# Reading an Antibody Interface: Variants Against a Cupin Domain

The target is a cupin type-2 domain-containing protein from the archaeal candidate division MSBL1; cupin domains typically fold into a small β-barrel. The binder is an antibody Fv, a heavy-chain and a light-chain variable domain. Residues are numbered sequentially along each chain as shown.

Target sequence: MTNENDWIKGEGYRKKVLYDEGDLSSEGVRIQYVEVDAGDRVSPHYHKAQTEVYNVQRGKAILGIDDVDYEVEKGDTLICKSGQVHYVINDFSEKFRLLVVKTNYKEGDSYWEVE

Starting design: VH: EVQLVESGGGLVQPGGSLRLSCAASGFTVRTAYMHWVRKAPGKGLEWVARIFPRFGITRYADSVKGRFTISADTSKNTAYLQMNSLRAEDTAVYYCSRPGGKTPFLLGYWGQGTLVTVSS VL: DIQMTQSPSSLSASVGDRVTITCRASQDIDDDLAWYQEKPGKAPKLLIYSADTLESGVPSRFSGSRSGTDFTLTISSLQPEDFATYYCQQYDSPRITFGQGTKVEIK

This is the structural model for those sequences.
Amino acid sequence: MTNENDWIKGEGYRKKVLYDEGDLSSEGVRIQYVEVDAGDRVSPHYHKAQTEVYNVQRGKAILGIDDVDYEVEKGDTLICKSGQVHYVINDFSEKFRLLVVKTNYKEGDSYWEVE
Amino acid sequence: EVQLVESGGGLVQPGGSLRLSCAASGFTVRTAYMHWVRKAPGKGLEWVARIFPRFGITRYADSVKGRFTISADTSKNTAYLQMNSLRAEDTAVYYCSRPGGKTPFLLGYWGQGTLVTVSS
Amino acid sequence: DIQMTQSPSSLSASVGDRVTITCRASQDIDDDLAWYQEKPGKAPKLLIYSADTLESGVPSRFSGSRSGTDFTLTISSLQPEDFATYYCQQYDSPRITFGQGTKVEIK
Repeated sequence: MTNENDWIKGEGYRKKVLYDEGDLSSEGVRIQYVEVDAGDRVSPHYHKAQTEVYNVQRGKAILGIDDVDYEVEKGDTLICKSGQVHYVINDFSEKFRLLVVKTNYKEGDSYWEVE
Repeated sequence: EVQLVESGGGLVQPGGSLRLSCAASGFTVRTAYMHWVRKAPGKGLEWVARIFPRFGITRYADSVKGRFTISADTSKNTAYLQMNSLRAEDTAVYYCSRPGGKTPFLLGYWGQGTLVTVSS
Repeated sequence: DIQMTQSPSSLSASVGDRVTITCRASQDIDDDLAWYQEKPGKAPKLLIYSADTLESGVPSRFSGSRSGTDFTLTISSLQPEDFATYYCQQYDSPRITFGQGTKVEIK
């Protein structure tokens, strides 16, 4: 149940908010999809407050968390706690899709490796 | 156990070049942030450069940009600082450091340092 | 860049004294402030992070506090091994910066 007009582009990915704080009647909680096309990458970044739980919905990727590269595929579940550097590398042949559950969600809580 | 060992310091003339090494153990340099920080005589600590080897991302302090190059050889688990066009004000003890795991910028682990002296 | 103004630049104190060192950030840095101890010939050692959280193995006589953009390191009862230079560091920005240091000397 996805609507193409609801996708928001980022650098190397796109995201679709499925449910936000209002929908969930809970502050700091958000559920979204993140997609990374074949050949695309999401640069290292971290959150100061947010914790993210990932479930792989489609495809394969390298999901880096801190100093560990995880090769993930459909059905895998991982957690990225606040402060942990994470990234995605899709050097595989199809689109990679994550279901992402955020806790302690705060707008603007993504810190990227930019000057 | 995380360990960082700097080497390659010494005496060099202004305009010269020197390469520092930071041999790491207890973690994999490829997927870690690595930093260089220096302390000049009579002065405080100054951040110099940072690398994230997995993505090849580098950043430099303005005071060294264009003259210094940070790099890593992941097969040797070692970071480097290539210092060119050296000036007297580059005289310092150079420390290699990595984050302690909270954020990429809280420096929890430090080497013992290597002295660079730039003098005629 | 975020400027860290540290004071005093040096102080003299006796064993048992309460020592206070301050650090002011040029802008809001939340609680993203660390304190380091540097002794001659040794690497800097992390004492406090998140403004007031003691690093494991650091004696309880060390403490940190925050009021807005002003941060304080306190040594409640100075010991002979506490002679060192102390630095604050902000890590709110990827371009990390340090204070200029405070040298603590025995009277």

The starting design sits mostly on its heavy chain. In CDR-H2, F55 lies among the target's R41, V42, S43, P44, Y87 and I89, while R50 and R59 form salt bridges with the target's E113. R30 and R54 do the same with the target's D69. CDR-H3 reaches the target's Y46 through T103 and P104. The light chain contributes D32 and D92, both paired with the target's K48.

Structures and outcomes alike are computed by a model; nothing here has been measured in a laboratory. Each variant is compared with the current lead, and it is worth guessing the result before reading on.

## Heavy-chain R30L and R54W

Both mutations replace an arginine that forms a salt bridge with the target's D69. R30 is in CDR-H1. R54, in CDR-H2, also packs against the target's Y87 and I89 and sits close to R41, a like charge.

The variant is predicted to bind far worse, so the starting design remains the current lead. The model does not settle on a reliable placement, so no new contacts can be read. A likely reason is that neither leucine nor tryptophan can replace the positive charge facing D69. The two effects cannot be separated.

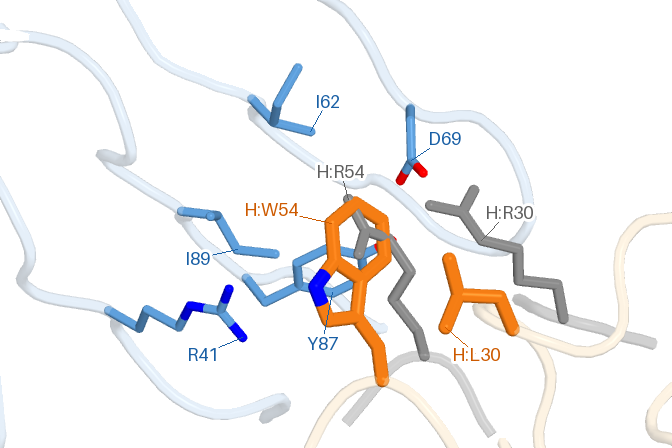
Close-up of heavy-chain R54W and R30L, with the old side chains in gray, the new ones in orange and target residues including D69, Y87 and I89 in blue. Here and below, any dashes link polar atoms that lie close in one sampled model; the text goes by what most predictions agree on, which may be fewer bonds.

## Heavy-chain F105Y

F105 is in CDR-H3, where it makes only slight contact with the target's Y46 and E113. The mutation keeps the aromatic ring and adds a hydroxyl.

This mutation is predicted to improve binding, and it is carried forward. Y105 now packs against Y46 and hydrogen-bonds to E113. The added hydroxyl probably helps because it gives the ring a polar partner beside an acidic residue.

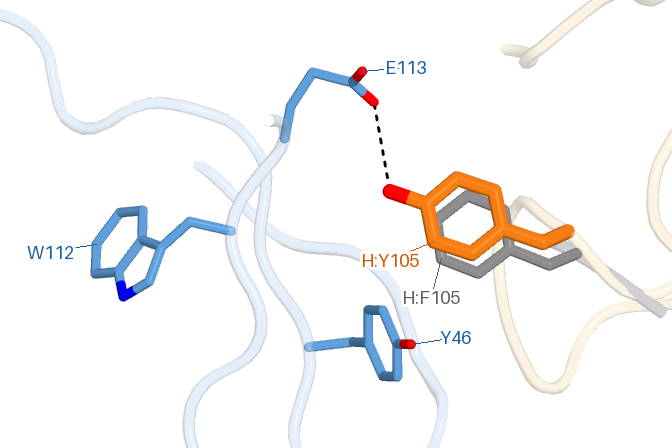
Close-up of heavy-chain F105Y near the target's Y46, W112 and E113.

## Heavy-chain T28H, R30T and F55Y

T28 and R30, both in CDR-H1, lie loosely near the target's D67 and D69 in the current lead. F55 in CDR-H2 is far more engaged, packing against R41, V42, S43, P44, Y87 and I89.

Computed binding goes down sharply, and the lead stays as it was. Again there is no dependable placement from which to read contacts. One possible reason is that tyrosine brings a polar hydroxyl to a position where phenylalanine is closely surrounded, but three mutations changed together and none can be singled out.

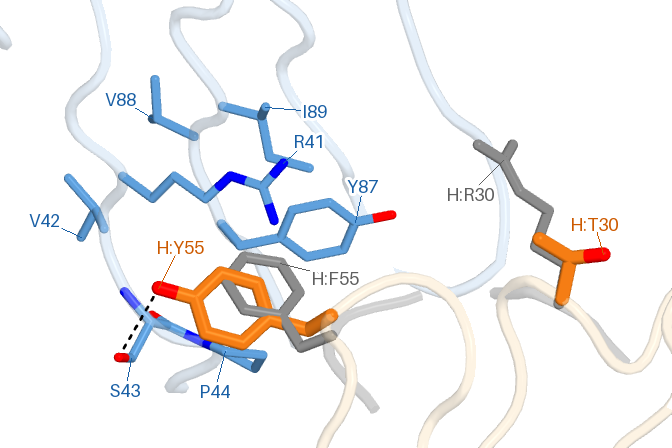
Close-up of heavy-chain F55Y and R30T, with target residues including R41, P44, Y87 and I89.

## Heavy-chain R30S and F52I, with light-chain D30E

Heavy-chain R30 is still only loosely near the target's D69. F52, in CDR-H2, packs against P44 and Y87. Light-chain D30, in CDR-L1, has no steady target contact.

The combination is expected to hurt binding badly, and it is not kept. The new side chains cannot be placed with confidence. Isoleucine is greasy but lacks the flat ring that F52 offers to P44 and Y87, which may matter here. The shared outcome does not prove it.

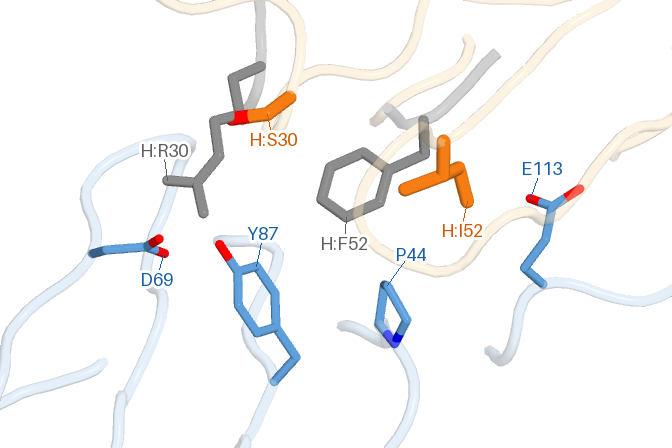
Close-up of heavy-chain F52I and R30S, with the target's P44, D69, Y87 and E113.

## Heavy-chain R54M and R59H

These are two CDR-H2 arginines. R54 forms a salt bridge with the target's D69 and packs on D69, Y87 and I89. R59 forms a salt bridge with E113 and packs on V114 and E115.

The pair is predicted to be highly damaging, so both arginines stay. No trustworthy new contacts are available. Methionine is uncharged and histidine is a weaker, less dependable positive charge, so lost pairing with the target's acidic residues is a reasonable inference for the combination.

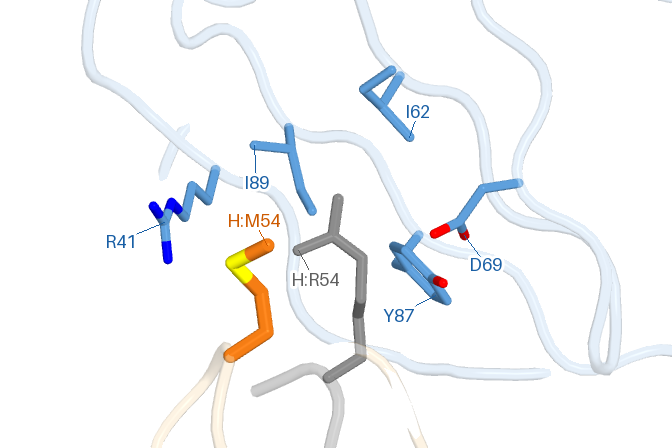
Close-up of heavy-chain R54M, with target residues including R41, D69, Y87 and I89.

## Heavy-chain P104A

P104 in CDR-H3 packs against the target's Y46 and V85. Alanine keeps the position nonpolar but makes it smaller.

Binding is predicted to be worse, and P104 is retained. A104 has only a slight contact with E113. Elsewhere, heavy-chain R50 gains packing on E113, while R59 loses its salt bridge with that residue. The smaller side chain probably leaves Y46 and V85 poorly covered.

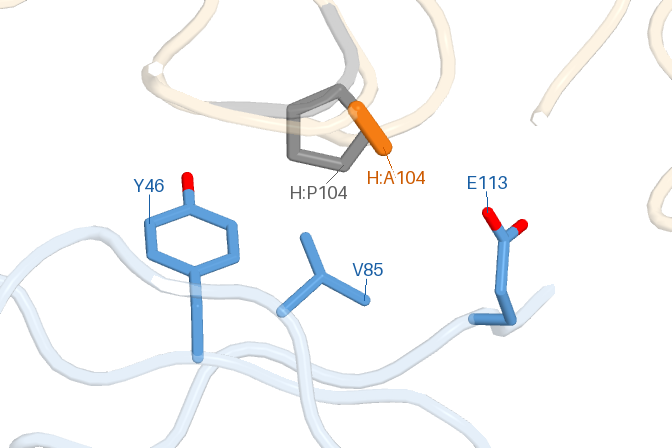
Close-up of heavy-chain P104A beside the target's Y46, V85 and E113.

## Heavy-chain T31R

T31 in CDR-H1 packs against the target's D67, and its side chain hydrogen-bonds to D67's backbone. The mutation puts a long, positively charged side chain into an acidic neighborhood.

The model expects this to impair binding, and the lead keeps T31. Yet R31 preserves the hydrogen bond and the D67 packing, and adds packing on V68 and D69. The contacts therefore do not explain the loss.

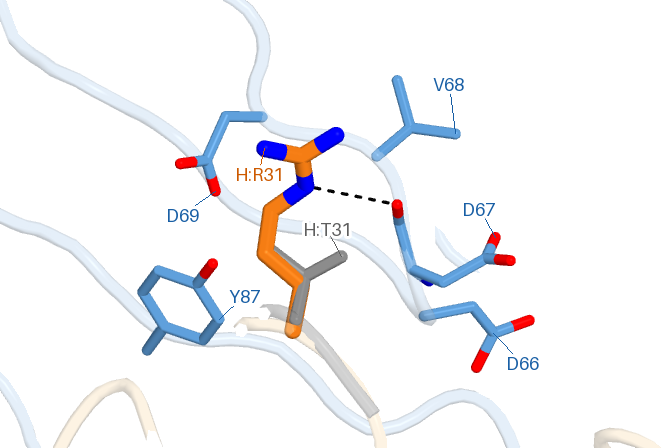
Close-up of heavy-chain T31R around the target's D66, D67, V68, D69 and Y87.

## Heavy-chain A32S, G56D and T103G

A32 in CDR-H1 and G56 in CDR-H2 have no steady target contact. T103 in CDR-H3 packs on the target's Y46.

Together, these mutations are predicted to be strongly advantageous, and all three join the current lead. S32 gains a slight contact with D67, and D56 still has no steady contact. G103 gives up the packing on Y46 but forms a backbone-to-backbone hydrogen bond with G83. That bond may contribute, though the gain belongs to the set rather than to any one mutation.

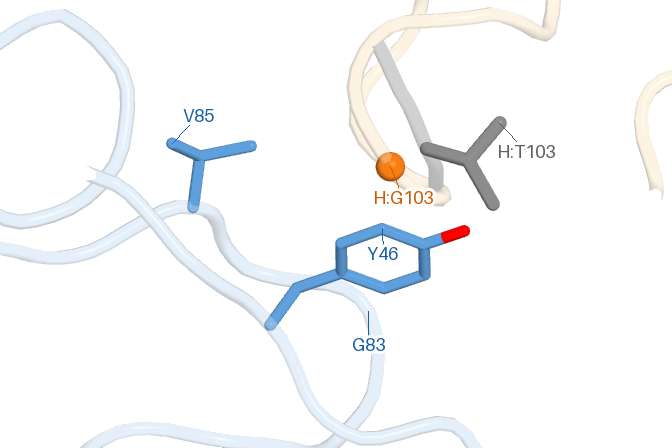
Close-up of heavy-chain T103G near the target's Y46, G83 and V85.

## Heavy-chain T31S and S32A, with light-chain D32N

In CDR-H1, T31 packs on the target's D67 and hydrogen-bonds to its backbone, while S32 touches D67 slightly. Light-chain D32, in CDR-L1, forms a salt bridge with K48.

The trio is predicted to be tolerated: computed binding is about unchanged, and the lead is not replaced. S31 keeps the D67 packing and hydrogen-bonds to D69 and Y87 instead of D67's backbone. A32 still makes slight contact with D67. N32 is left with only a slight contact with K48, as expected when a negative charge is removed. Gains and losses may offset one another.

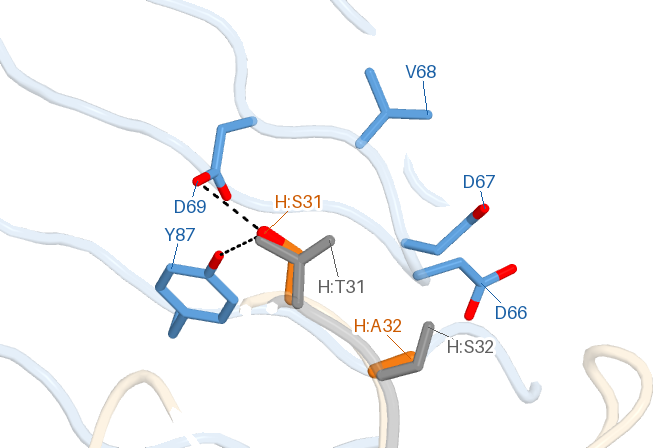
Close-up of heavy-chain T31S and S32A, with the target's D66, D67, V68, D69 and Y87.

## Heavy-chain R59E and P104W

R59 in CDR-H2 forms a salt bridge with the target's E113 and packs on E115. P104 in CDR-H3 packs on Y46 and V85. One mutation reverses a charge; the other greatly enlarges a side chain.

Predicted binding falls steeply, and neither mutation is adopted. The model offers no confident arrangement of the new side chains. Glutamate at 59 would put a negative charge near two others, a plausible source of repulsion, but the share due to W104 is unknown.

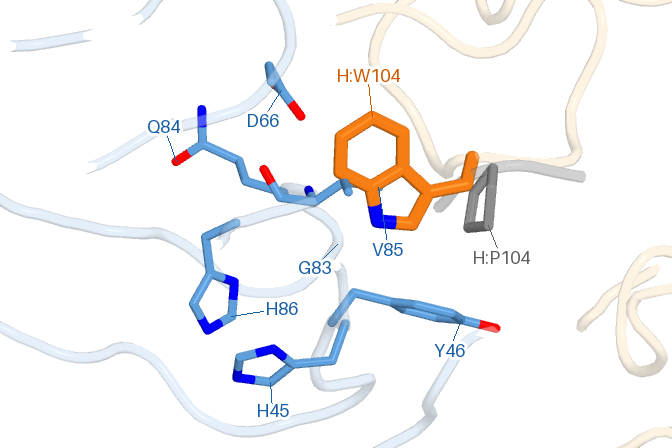
Close-up of heavy-chain P104W laid onto the earlier design's pose, near target residues including Y46, G83 and V85.

## Heavy-chain P104Y

P104 again starts from packing on the target's Y46 and V85. Tyrosine is larger, aromatic and able to hydrogen-bond.

This variant is predicted to bind worse, so proline stays. Y104 nevertheless packs on P44, Y46, V85, W112 and E113, and its side chain hydrogen-bonds to the backbones of P44, H45, Y111 and E113. Heavy-chain R30 gains a salt bridge with D69, and light-chain P94 gains packing on V114 and E115. Against this, heavy-chain Y33 loses packing on V85, and Y105 loses its hydrogen bond to E113. Those losses may matter, but the contacts alone do not account for the result.

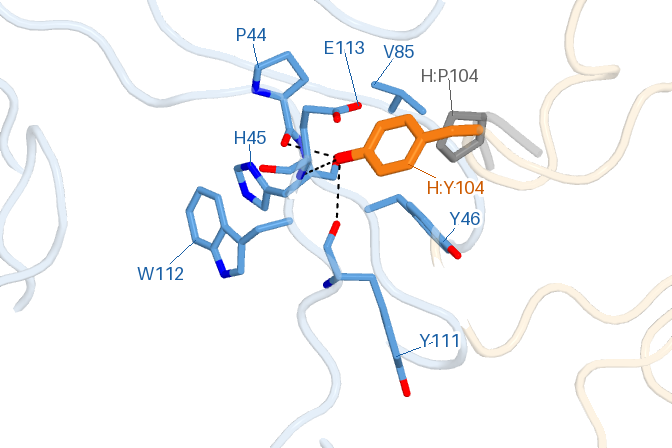
Close-up of heavy-chain P104Y, with target residues including P44, Y46, V85, W112 and E113.

## Heavy-chain Y33F, with light-chain P94Q

Y33 in CDR-H1 packs on the target's V85 and E113 and hydrogen-bonds to E113. Light-chain P94, in CDR-L3, touches V114 slightly.

The pair is predicted to improve binding, and both mutations enter the current lead. F33 loses the hydrogen bond but packs on P44, V85 and E113. Q94 packs on V114, and its side chain hydrogen-bonds to V114's backbone. Heavy-chain R30 also gains a salt bridge with D69, Y105 gains packing on Y46, and light-chain D92 gains a hydrogen bond to K48 through its own backbone. Glutamine's polar side chain probably helps at V114, but the two mutations are not separated.

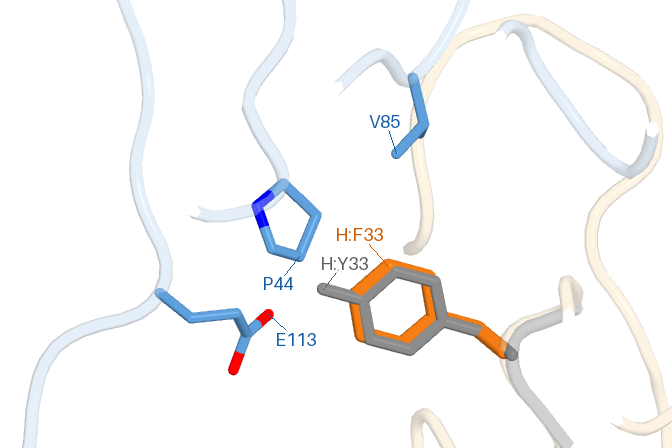
Close-up of heavy-chain Y33F with the target's P44, V85 and E113.

## Heavy-chain R59L and P104V

In the current lead, R59 forms salt bridges with the target's E113 and E115, hydrogen-bonds to V114's backbone and packs on E115. P104 packs on Y46 and V85.

Computed binding drops far below the lead, which is unchanged. The new contacts cannot be read reliably. Leucine cannot make the charged pairings of R59, a likely contributor, though V104 may also play a part.

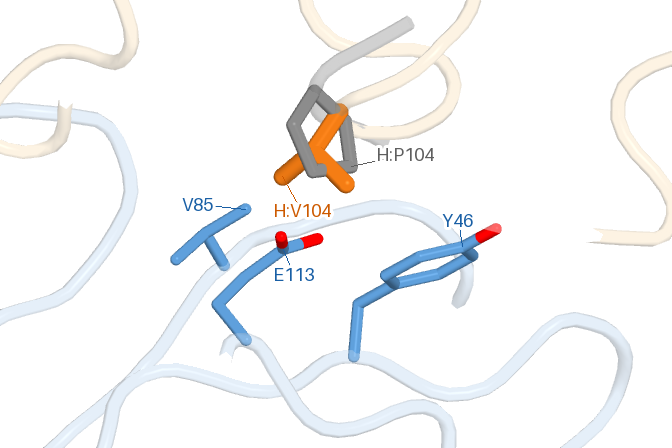
Close-up of heavy-chain P104V beside the target's Y46, V85 and E113.

## Heavy-chain R59Y, K102S and Y105M

R59 has the same contacts with the target's E113, V114 and E115. In CDR-H3, K102 touches G83 slightly, while Y105 packs on Y46 and hydrogen-bonds to E113.

The model predicts much worse binding, and the lead stands. Y59 retains only packing on E113, S102 still touches G83 slightly, and M105 has just a slight contact with E113. Heavy-chain I57 gains packing on V114, and light-chain Q94 gains a hydrogen bond to W112's backbone. Meanwhile, R54 loses packing on I89, and F55 loses V42 and S43. The lost charge pairing and the lost tyrosine contacts together are a reasonable explanation.

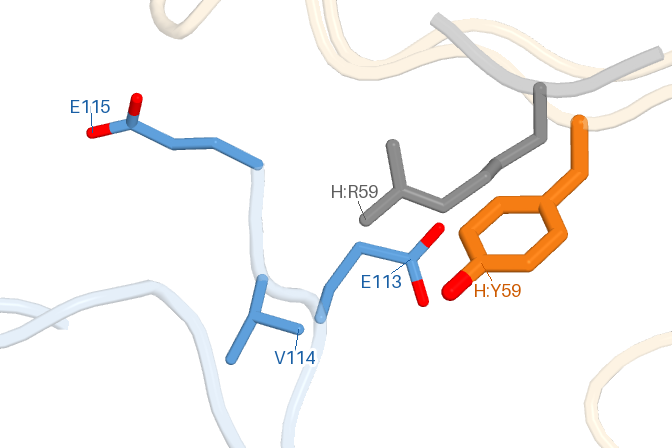
Close-up of heavy-chain R59Y with the target's E113, V114 and E115.

## The best design

The overall best is the lead formed with Y33F and P94Q. Relative to the start, it carries heavy-chain A32S, Y33F, G56D, T103G and F105Y, plus light-chain P94Q. It is predicted to bind far better than the starting design.

Final design: VH: EVQLVESGGGLVQPGGSLRLSCAASGFTVRTSFMHWVRKAPGKGLEWVARIFPRFDITRYADSVKGRFTISADTSKNTAYLQMNSLRAEDTAVYYCSRPGGKGPYLLGYWGQGTLVTVSS VL: DIQMTQSPSSLSASVGDRVTITCRASQDIDDDLAWYQEKPGKAPKLLIYSADTLESGVPSRFSGSRSGTDFTLTISSLQPEDFATYYCQQYDSQRITFGQGTKVEIK

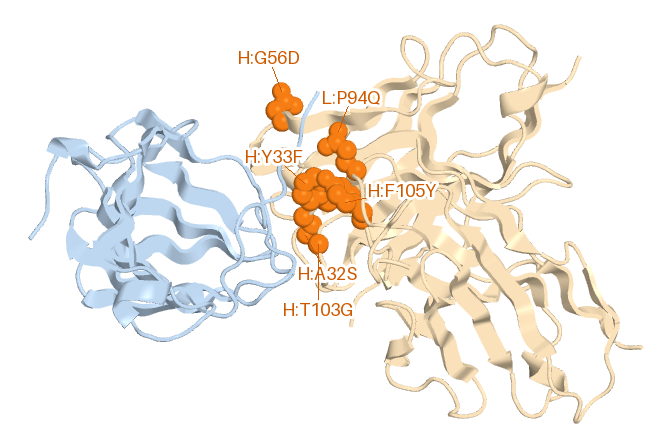
The whole final complex, with the target in pale blue, the binder in pale orange and the side chains that differ from the start as orange spheres.

## What this target wants from a binder

The predictions favor positive charge opposite the target's acidic residues. Heavy-chain R50 and R59 face E113, with R59 also reaching E115; R30 and R54 face D69. Every variant that replaces R30, R54 or R59 is predicted to be far worse, but always in combination, so the cost of each change alone remains open. More positive charge is not automatically better: T31R alone is predicted to impair binding.

Between these charges, the predictions favor keeping the aromatic rings of heavy-chain F52 and F55 against P44, Y87 and their neighbors. The evidence again comes from combinations. F33 suits the patch formed by P44, V85 and E113, within a favorable pair.

In CDR-H3, keep P104 against Y46 and V85. Alanine and tyrosine are each predicted to be worse alone, so both a smaller and a larger side chain can cost binding. Y105 is the clearest single gain, combining a ring for Y46 with a polar group for E113. G103 fits a favorable set and offers a backbone link to G83.

On the light chain, acidic D32 and D92 suit K48, although losing the charge at D32 is tolerated within one combination. Q94 offers a polar side chain to V114's backbone. Above all, avoid stripping or reversing the charge at R59, and do not judge a variant by its number of contacts: P104Y gains many and is still predicted to bind worse.